The target is a PqqD family protein from Thermococcus, possibly a single domain of it, and the binder is a 92-residue minibinder. All structures and binding effects described here are computed predictions, not measurements.

Target sequence: MEESLLFSPFYKPKIKPLHIISYSDYALCYDYSTGRIFTVNKMGELVLKYSNGSLTIKEIANYVKKDIDEEIDIEIITKDILEFIKHLSKLGLLQNDKEACE

Starting design: NKEMEKKLNKILGILAPVMREMVKIALEKQKEGSKFEILDLGKNEELTKKKNKLMKKVDKLIKEYGVDLDELIDKVLELFAVIIEEVKKEMQ

Co-folded model of the target and the binder:
Amino acid sequence: MEESLLFSPFYKPKIKPLHIISYSDYALCYDYSTGRIFTVNKMGELVLKYSNGSLTIKEIANYVKKDIDEEIDIEIITKDILEFIKHLSKLGLLQNDKEACE
Amino acid sequence: NKEMEKKLNKILGILAPVMREMVKIALEKQKEGSKFEILDLGKNEELTKKKNKLMKKVDKLIKEYGVDLDELIDKVLELFAVIIEEVKKEMQ
Repeated sequence: MEESLLFSPFYKPKIKPLHIISYSDYALCYDYSTGRIFTVNKMGELVLKYSNGSLTIKEIANYVKKDIDEEIDIEIITKDILEFIKHLSKLGLLQNDKEACE
Repeated sequence: NKEMEKKLNKILGILAPVMREMVKIALEKQKEGSKFEILDLGKNEELTKKKNKLMKKVDKLIKEYGVDLDELIDKVLELFAVIIEEVKKEMQ
């Protein structure tokens, strides 16, 4: 039952409100609605910042590419962010994953 | 706020062994090499399932001490940060 939700580069992820403590290398996060406790690295924290419901995954990938000082293929970054968003969905951390279709 | 800190530390002392277990399991499961990493430590209700008597004791102490839940959450997250670093050192 791994394919119950489909995400596309045009999906606009919106992360749930989180309690976050940021450190230099990562952020510790707590979701009050699910009780989930997790960390994200600084790249993941950046994606959380942009996941406000207003930006597509493709747009988020462009912002992330600009923030890193690396020459990386935008298609690779987009794919990696899509997989990260799928992981967040499996953890129950998205507000809008029931509306991921269209 | 010395009295509240003492009460919070007592609750944290009860939670710490389970928190260490959660961190160890999470670090052993973590996939390396992704630019976008998540370390899933689990849910607070998973603690309850494993040690129902322990969580009843913690819940009783939270009510008895009148602990501010937001302050407790902050302290728990800070303790996770310490434990993560300790367990990482033990694994290397």

Residues belong to the binder unless attributed to the target. In the starting design, the second strand and adjoining loop pair with a target strand, with Glu37, Leu39 and Leu41 making backbone hydrogen bonds to target Asn41, Thr39 and Ile37. Phe36 sits among Met43, Val47, Val64, Asp80, Ile81 and Phe84 of the target's helices, and Ile38 meets target Phe38, Phe84, His87 and Leu88. Lys35 and Asp40 form salt bridges with target Glu70 and Arg36, respectively. The third helix lays Ile73, Leu77, Phe80 and Ala81 across the target's sheet. Each mutant is compared with the working design, the best so far, which is initially this starting sequence.

## Mutant 1

This mutant carries phenylalanine 36 to arginine and isoleucine 73 to tyrosine, and is predicted to bind far less well than the working design. It has no reliable pose. Arginine would bring charge into the largely nonpolar pocket of Phe36, and tyrosine might crowd target His19, Tyr30 and Tyr32, but the effects cannot be separated.

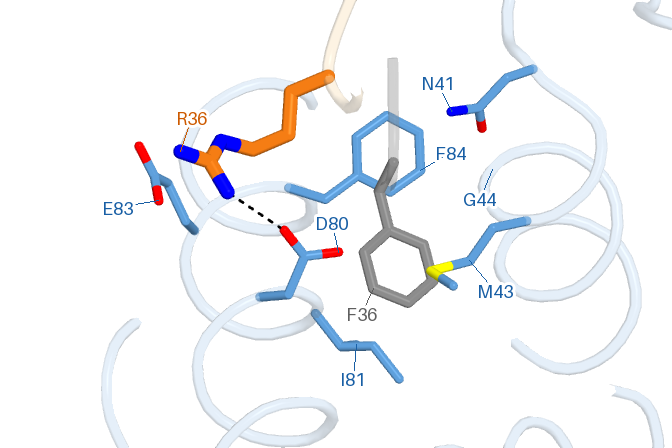
Phenylalanine 36 to arginine near target Met43, Ile81 and Phe84, with the old side chain gray, the new one orange and target residues blue. Here and below, any dashes link polar atoms that lie close in one sampled model; a bond that most other predictions lack is treated as absent in the text.

## Mutant 2

For glutamate 46 to isoleucine with glutamate 85 to glycine, the computed effect on binding is about neutral. Position 46 makes no lasting contact as either residue, and Glu85 only grazes target Tyr26, so there is apparently little to lose. The working design is unchanged.

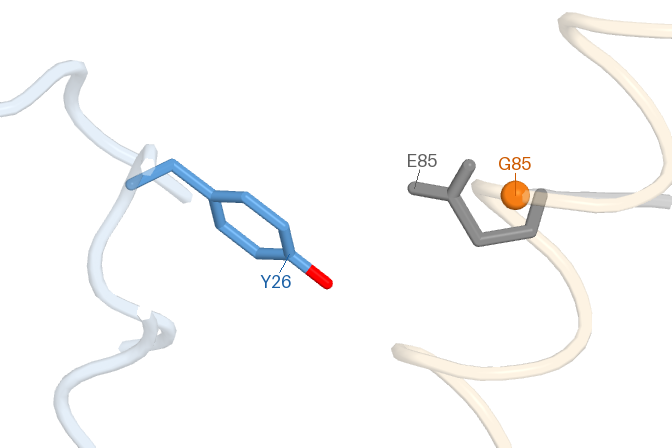
Glutamate 85 to glycine beside target Tyr26.

## Mutant 3

If glutamate 46 to phenylalanine and leucine 77 to tyrosine are introduced, the target is expected to find a much looser partner. The binder cannot be placed with confidence. Since Glu46 lies outside the interface, suspicion falls on Tyr77, which may be too large for the space leucine fills against target Ile21 and Tyr30.

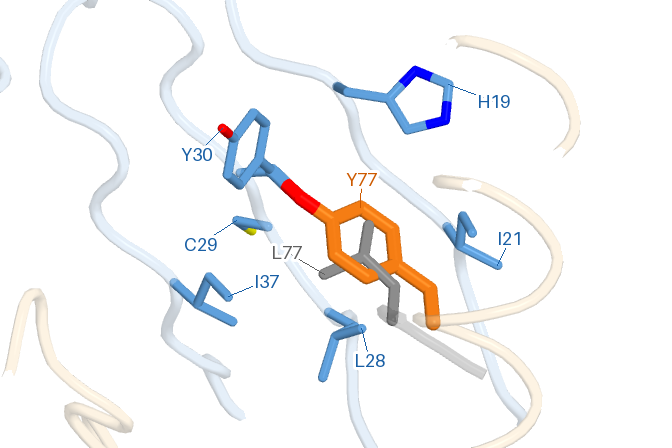
Leucine 77 to tyrosine among target Ile21, Leu28 and Tyr30.

## Mutant 4

Phenylalanine 36 to leucine with leucine 77 to tyrosine greatly weakens predicted binding. Again no dependable pose emerges. The recurrence adds to the case against Tyr77, although removing the aromatic ring from the target's helical pocket could also contribute.

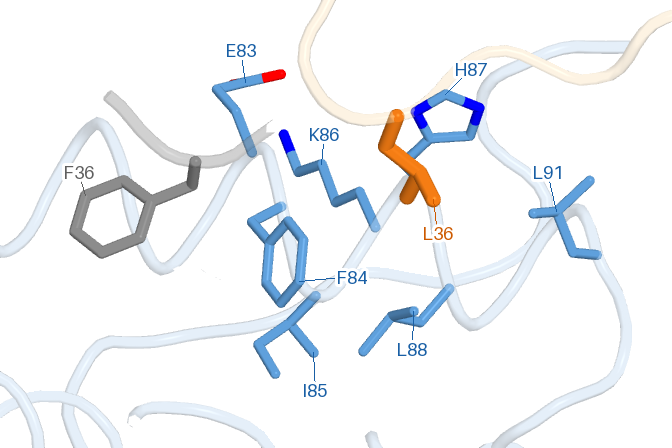
Phenylalanine 36 to leucine, with the mutant laid onto the earlier design's pose, near target Phe84, His87 and Leu88.

## Mutant 5

Following isoleucine 38 to tryptophan and isoleucine 73 to lysine, the binder is predicted to hold the target far less tightly. Its placement is uncertain. Tryptophan may overfill the site by target Phe38 and Phe84, while lysine puts a charge where Ile73 lay against aromatic rings.

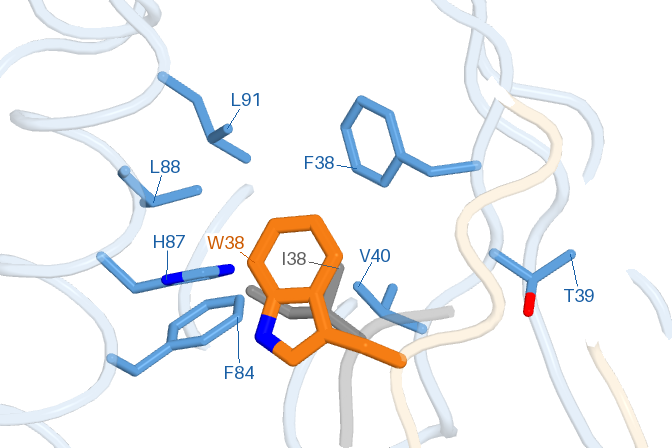
Isoleucine 38 to tryptophan near target Phe38, Phe84 and His87.

## Mutant 6

With lysine 35 to arginine and isoleucine 73 to threonine, the binder roughly matches the working design in predicted binding. Arg35 keeps the salt bridge to target Glu70 and adds one to target Asp80. The smaller Thr73 retains target Tyr30 but gives up target His19 and Tyr32. The mutations may offset each other or may both matter little, and neither is kept.

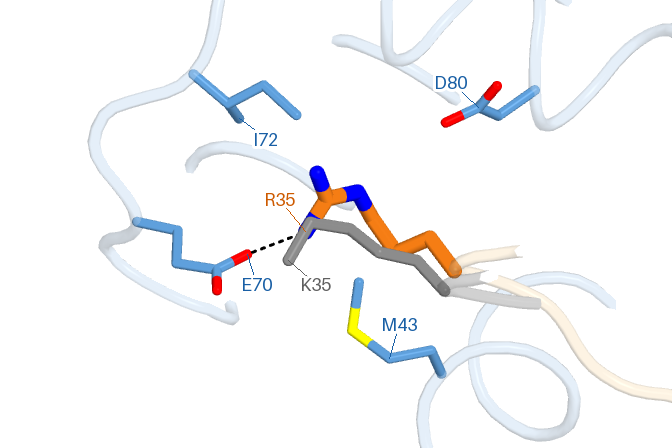
Lysine 35 to arginine near target Glu70, Ile72 and Asp80.

## Mutant 7

The computed outcome of leucine 39 to isoleucine with leucine 77 to aspartate is negative for binding. Ile39 preserves the backbone pairing with target Thr39 but no longer packs against it. Asp77 still touches target Ile21 and now hydrogen-bonds to target Tyr30, which may not repay the cost of partly burying a carboxylate.

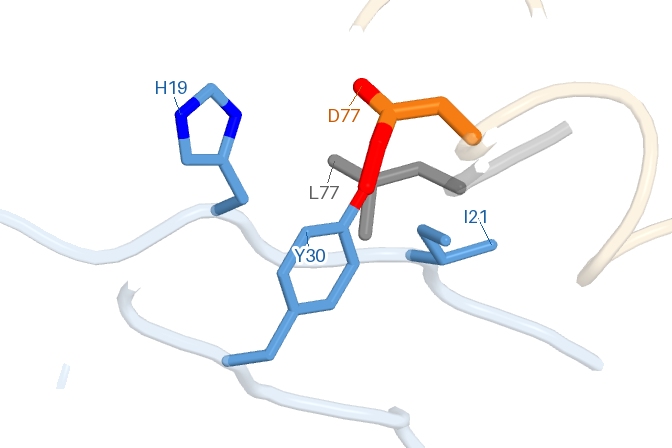
Leucine 77 to aspartate near target His19, Ile21 and Tyr30, with the old binder laid onto the new pose.

## Mutant 8

If aspartate 70 to proline and phenylalanine 80 to proline are introduced, the modelled complex becomes looser. Position 70 loses a marginal contact with target Tyr32, and position 80 trades target Ile37 for target Tyr23. Proline lacks the amide hydrogen needed within a helix, so distortion of the third helix is a plausible cause.

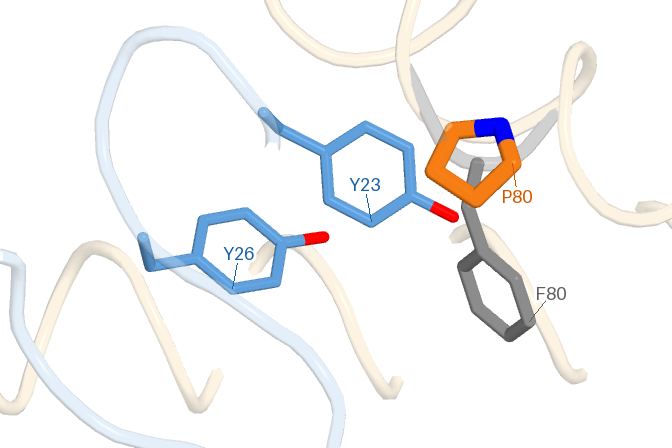
Phenylalanine 80 to proline near target Tyr23 and Tyr26, with the old binder laid onto the new pose.

## Mutant 9

Serine 34 to glycine with lysine 43 to arginine strengthens predicted binding, and this mutant becomes the working design. The contacts do not readily explain the gain. Position 34 still only brushes target Asn41, and Arg43, like the lysine, lies against the similarly charged target Arg36. Glycine may ease the turn into the second strand, where Lys35 now reaches target Met43.

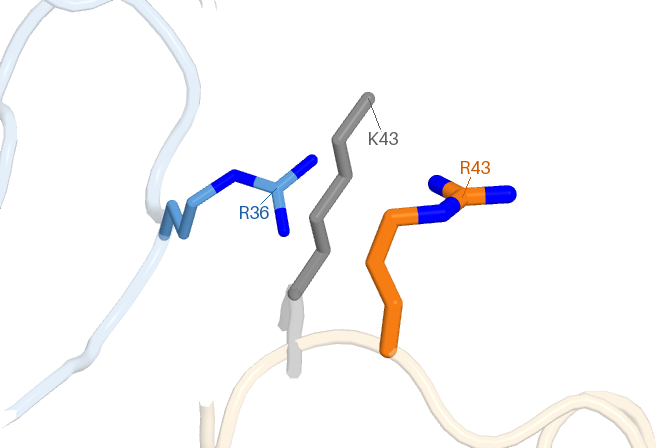
Lysine 43 to arginine beside target Arg36, with the old binder laid onto the new pose.

## Mutant 10

Following isoleucine 38 to tryptophan and valine 76 to isoleucine, the binder is expected to bind much less tightly. Trp38 keeps target Phe38, His87 and Leu91 but loses target Phe84 and Leu88, while position 76 remains at the fringe of target Ile37. Together with mutant 5, this suggests that the indole fits poorly here.

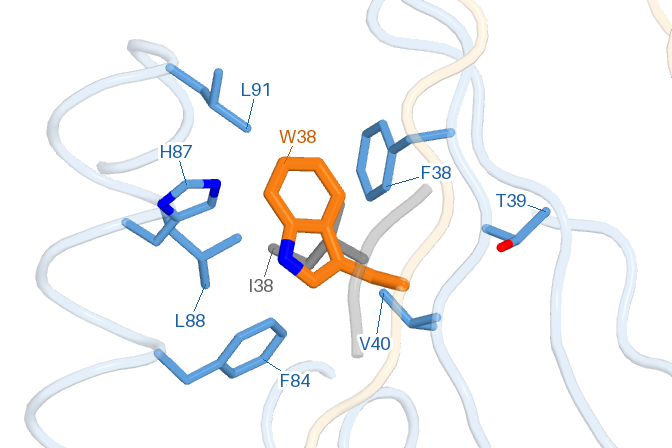
Isoleucine 38 to tryptophan among target Phe38, Phe84, His87, Leu88 and Leu91.

## Mutant 11

Carrying phenylalanine 36 to leucine and leucine 77 to methionine, this mutant falls far short of the working design in predicted binding. Leu36 retains most of the pocket but loses target Ile77. Met77 spreads beyond target Ile21 and Tyr30 to target His19, Leu28 and Cys29. Touching more residues need not mean fitting better, and leucine may fill the pocket less well than a ring.

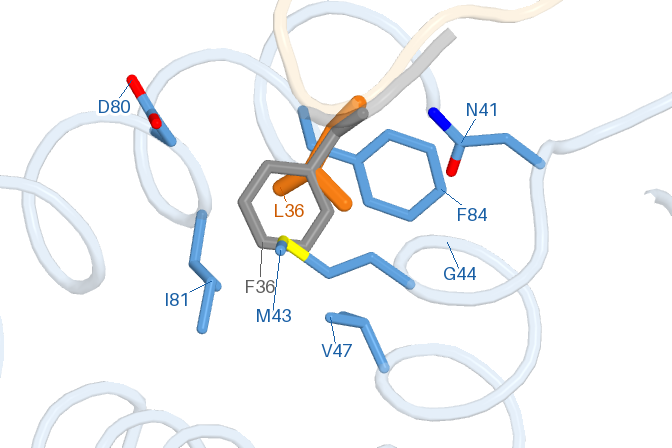
Phenylalanine 36 to leucine among target Met43, Val47, Ile81 and Phe84.

## Mutant 12

For glycine 33 to phenylalanine with glutamate 78 to isoleucine, the computed outcome is positive for binding, and both mutations enter the working design. Where glycine made no stable contact, Phe33 rests on Glu83, Phe84 and His87 of a target helix. Ile78 packs against target Tyr23, which glutamate scarcely reached. Both add nonpolar contact at the rim, and either could account for the gain.

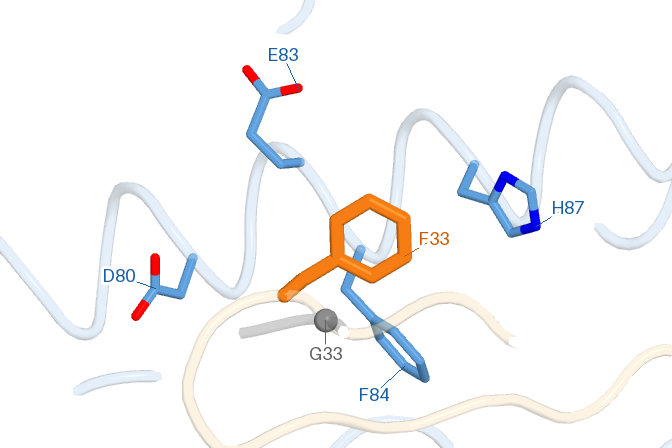
Glycine 33 to phenylalanine near target Glu83, Phe84 and His87, with the old binder laid onto the new pose.

## Mutant 13

If glutamate 37 to threonine and alanine 81 to valine are introduced, the target is predicted to find a weaker partner. Thr37 keeps the hydrogen bonds to target Asn41. Val81 still meets target Tyr23, Tyr26 and Leu28 but loses a backbone hydrogen bond to that Tyr26, and Ile78 leaves target Tyr23. The branched valine may keep the helix from settling as closely.

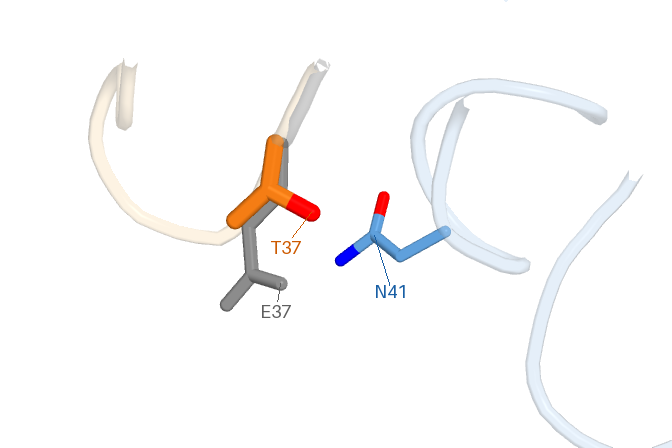
Glutamate 37 to threonine beside target Asn41.

## Mutant 14

Lysine 35 to arginine with phenylalanine 36 to aspartate weakens modelled binding. Asp36 abandons the pocket and only skims target Asn41, Arg35 makes no persistent contact, and Phe33 slips off target Glu83 and Phe84. Because Arg35 was tolerated in mutant 6, the likelier cause is aspartate, a poor match for a nonpolar pocket bordered by target Asp80.

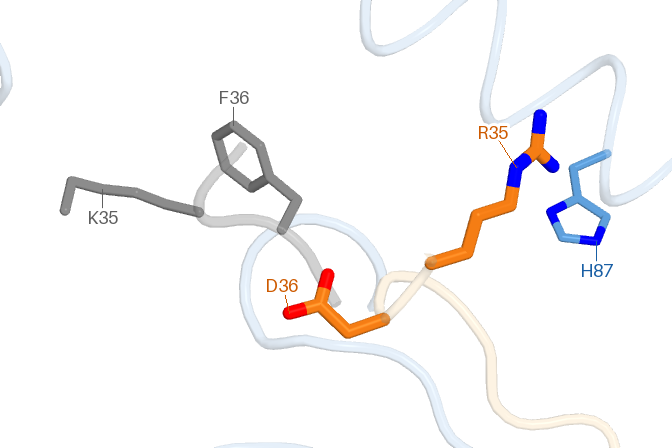
Phenylalanine 36 to aspartate and lysine 35 to arginine, with target His87 drawn and the old binder laid onto the new pose.

## Mutant 15

Following aspartate 40 to leucine and leucine 41 to glutamine, predicted binding drops sharply. Leu40 packs on target Phe38 and Leu91 but forfeits the salt bridge to target Arg36. Gln41 adds a hydrogen bond to the backbone of target Ile37, while Gly42 loses its own. The lost charge pair and the disturbed strand end may both contribute.

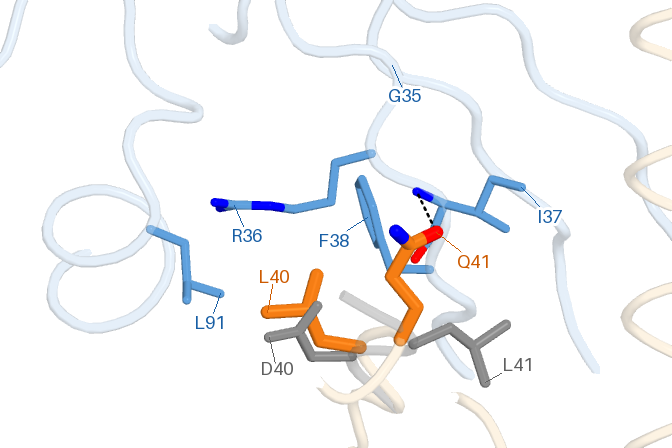
Aspartate 40 to leucine and leucine 41 to glutamine near target Arg36, Ile37, Phe38 and Leu91.

## Mutant 16

This mutant carries glutamate 37 to aspartate and leucine 77 to isoleucine, and underperforms the working design in predicted binding. The local contacts offer little explanation, since Asp37 stays bonded to target Asn41 and Ile77 keeps target Ile21, Leu28 and Tyr30. Elsewhere, Ile38 loses target Phe84 and Ile78 loses target Tyr23, hinting at a small shift in seating.

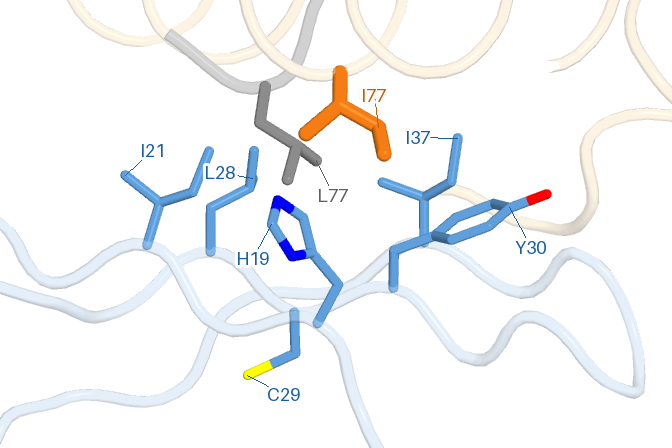
Leucine 77 to isoleucine among target Ile21, Leu28 and Tyr30.

## Mutant 17

The computed effect of lysine 31 to threonine with glycine 42 to asparagine is favorable for binding, making this the working design. Thr31 largely withdraws from target His87. Asn42 packs against target Arg36 and hydrogen-bonds to the backbone of target Ile37, replacing glycine's backbone pairing. Asp70 and Ile73 also pick up target His19. Asparagine may secure the strand end, though its effect is not isolated.

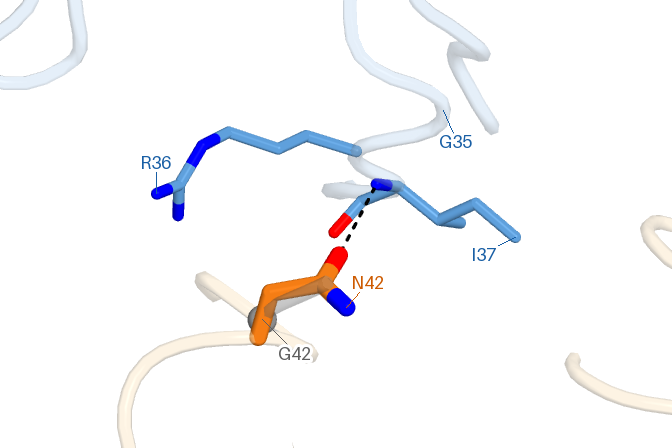
Glycine 42 to asparagine near target Gly35, Arg36 and Ile37.

## Mutant 18

If phenylalanine 36 to leucine and glutamate 37 to glycine are introduced, a far looser complex is predicted. Leu36 keeps target Met43 and Phe84 but loses target Val47, Val64, Asp80 and Ile81. Gly37 no longer pairs with target Asn41, a role that passes to Leu36, and Lys35 loses its salt bridge. A smaller anchor beside a flexible glycine probably lets the strand slip.

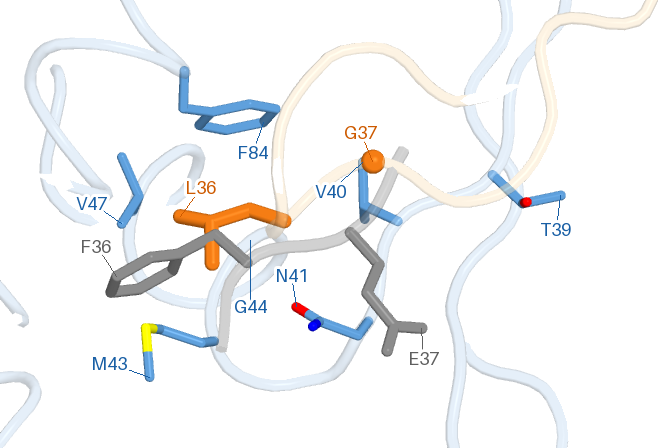
Phenylalanine 36 to leucine and glutamate 37 to glycine near target Asn41, Met43 and Phe84.

## Mutant 19

Leucine 39 to lysine with alanine 81 to glutamine greatly weakens predicted binding. Lys39 preserves the backbone pairing with target Thr39. Gln81 keeps target Tyr23 but loses target Leu28, and Leu77 parts from target Ile37. Glutamine may be too long for this close approach, although these modest changes do not fully explain so large a loss.

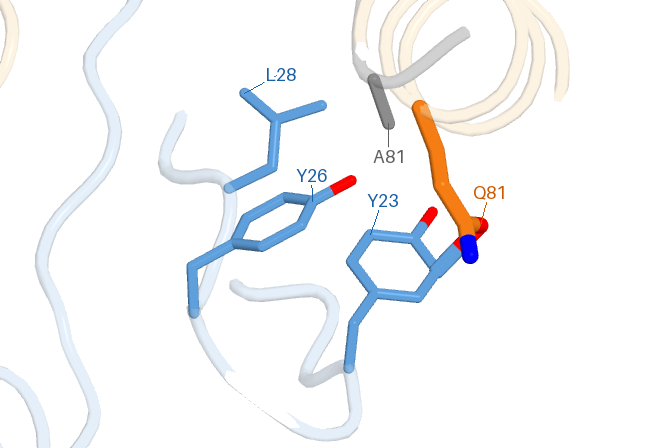
Alanine 81 to glutamine near target Tyr23, Tyr26 and Leu28.

## The resulting design

The best design is mutant 17, which has a confidently modelled interface and is predicted to bind far better than the starting design. It carries lysine 31 to threonine, glycine 33 to phenylalanine, serine 34 to glycine, glycine 42 to asparagine, lysine 43 to arginine and glutamate 78 to isoleucine.

Final sequence: NKEMEKKLNKILGILAPVMREMVKIALEKQTEFGKFEILDLNRNEELTKKKNKLMKKVDKLIKEYGVDLDELIDKVLILFAVIIEEVKKEMQ

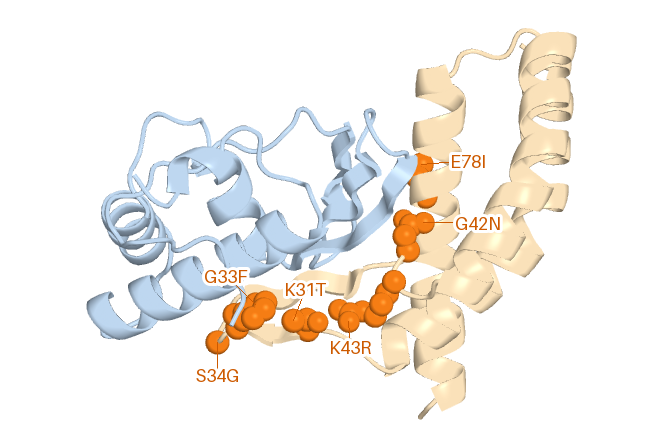
The whole final complex, with the target pale blue, the binder pale orange and side chains that differ from the start as orange spheres.

The predictions favor a binder that pairs through positions 37, 39 and 41 with the target strand from Ile37 to Asn41, with nonpolar side chains on either side. Toward the target's helices, they favor phenylalanine at 36 and isoleucine at 38. Across its sheet, they favor leucine at 77 and a small alanine at 81, supported by Ile73 and Phe80. A basic residue at 35 complements target Glu70, and aspartate at 40 appears worth keeping near target Arg36. The predicted gains come with peripheral changes, including an aromatic ring at 33 against the target helix and asparagine at 42 by the strand end.

The predictions argue against smaller or charged residues at 36, tryptophan at 38, glycine at 37, bulk or charge at 77, larger residues at 81 and added prolines in the third helix. Because every mutant combines two mutations, these preferences remain inferences, best supported where a position was changed repeatedly.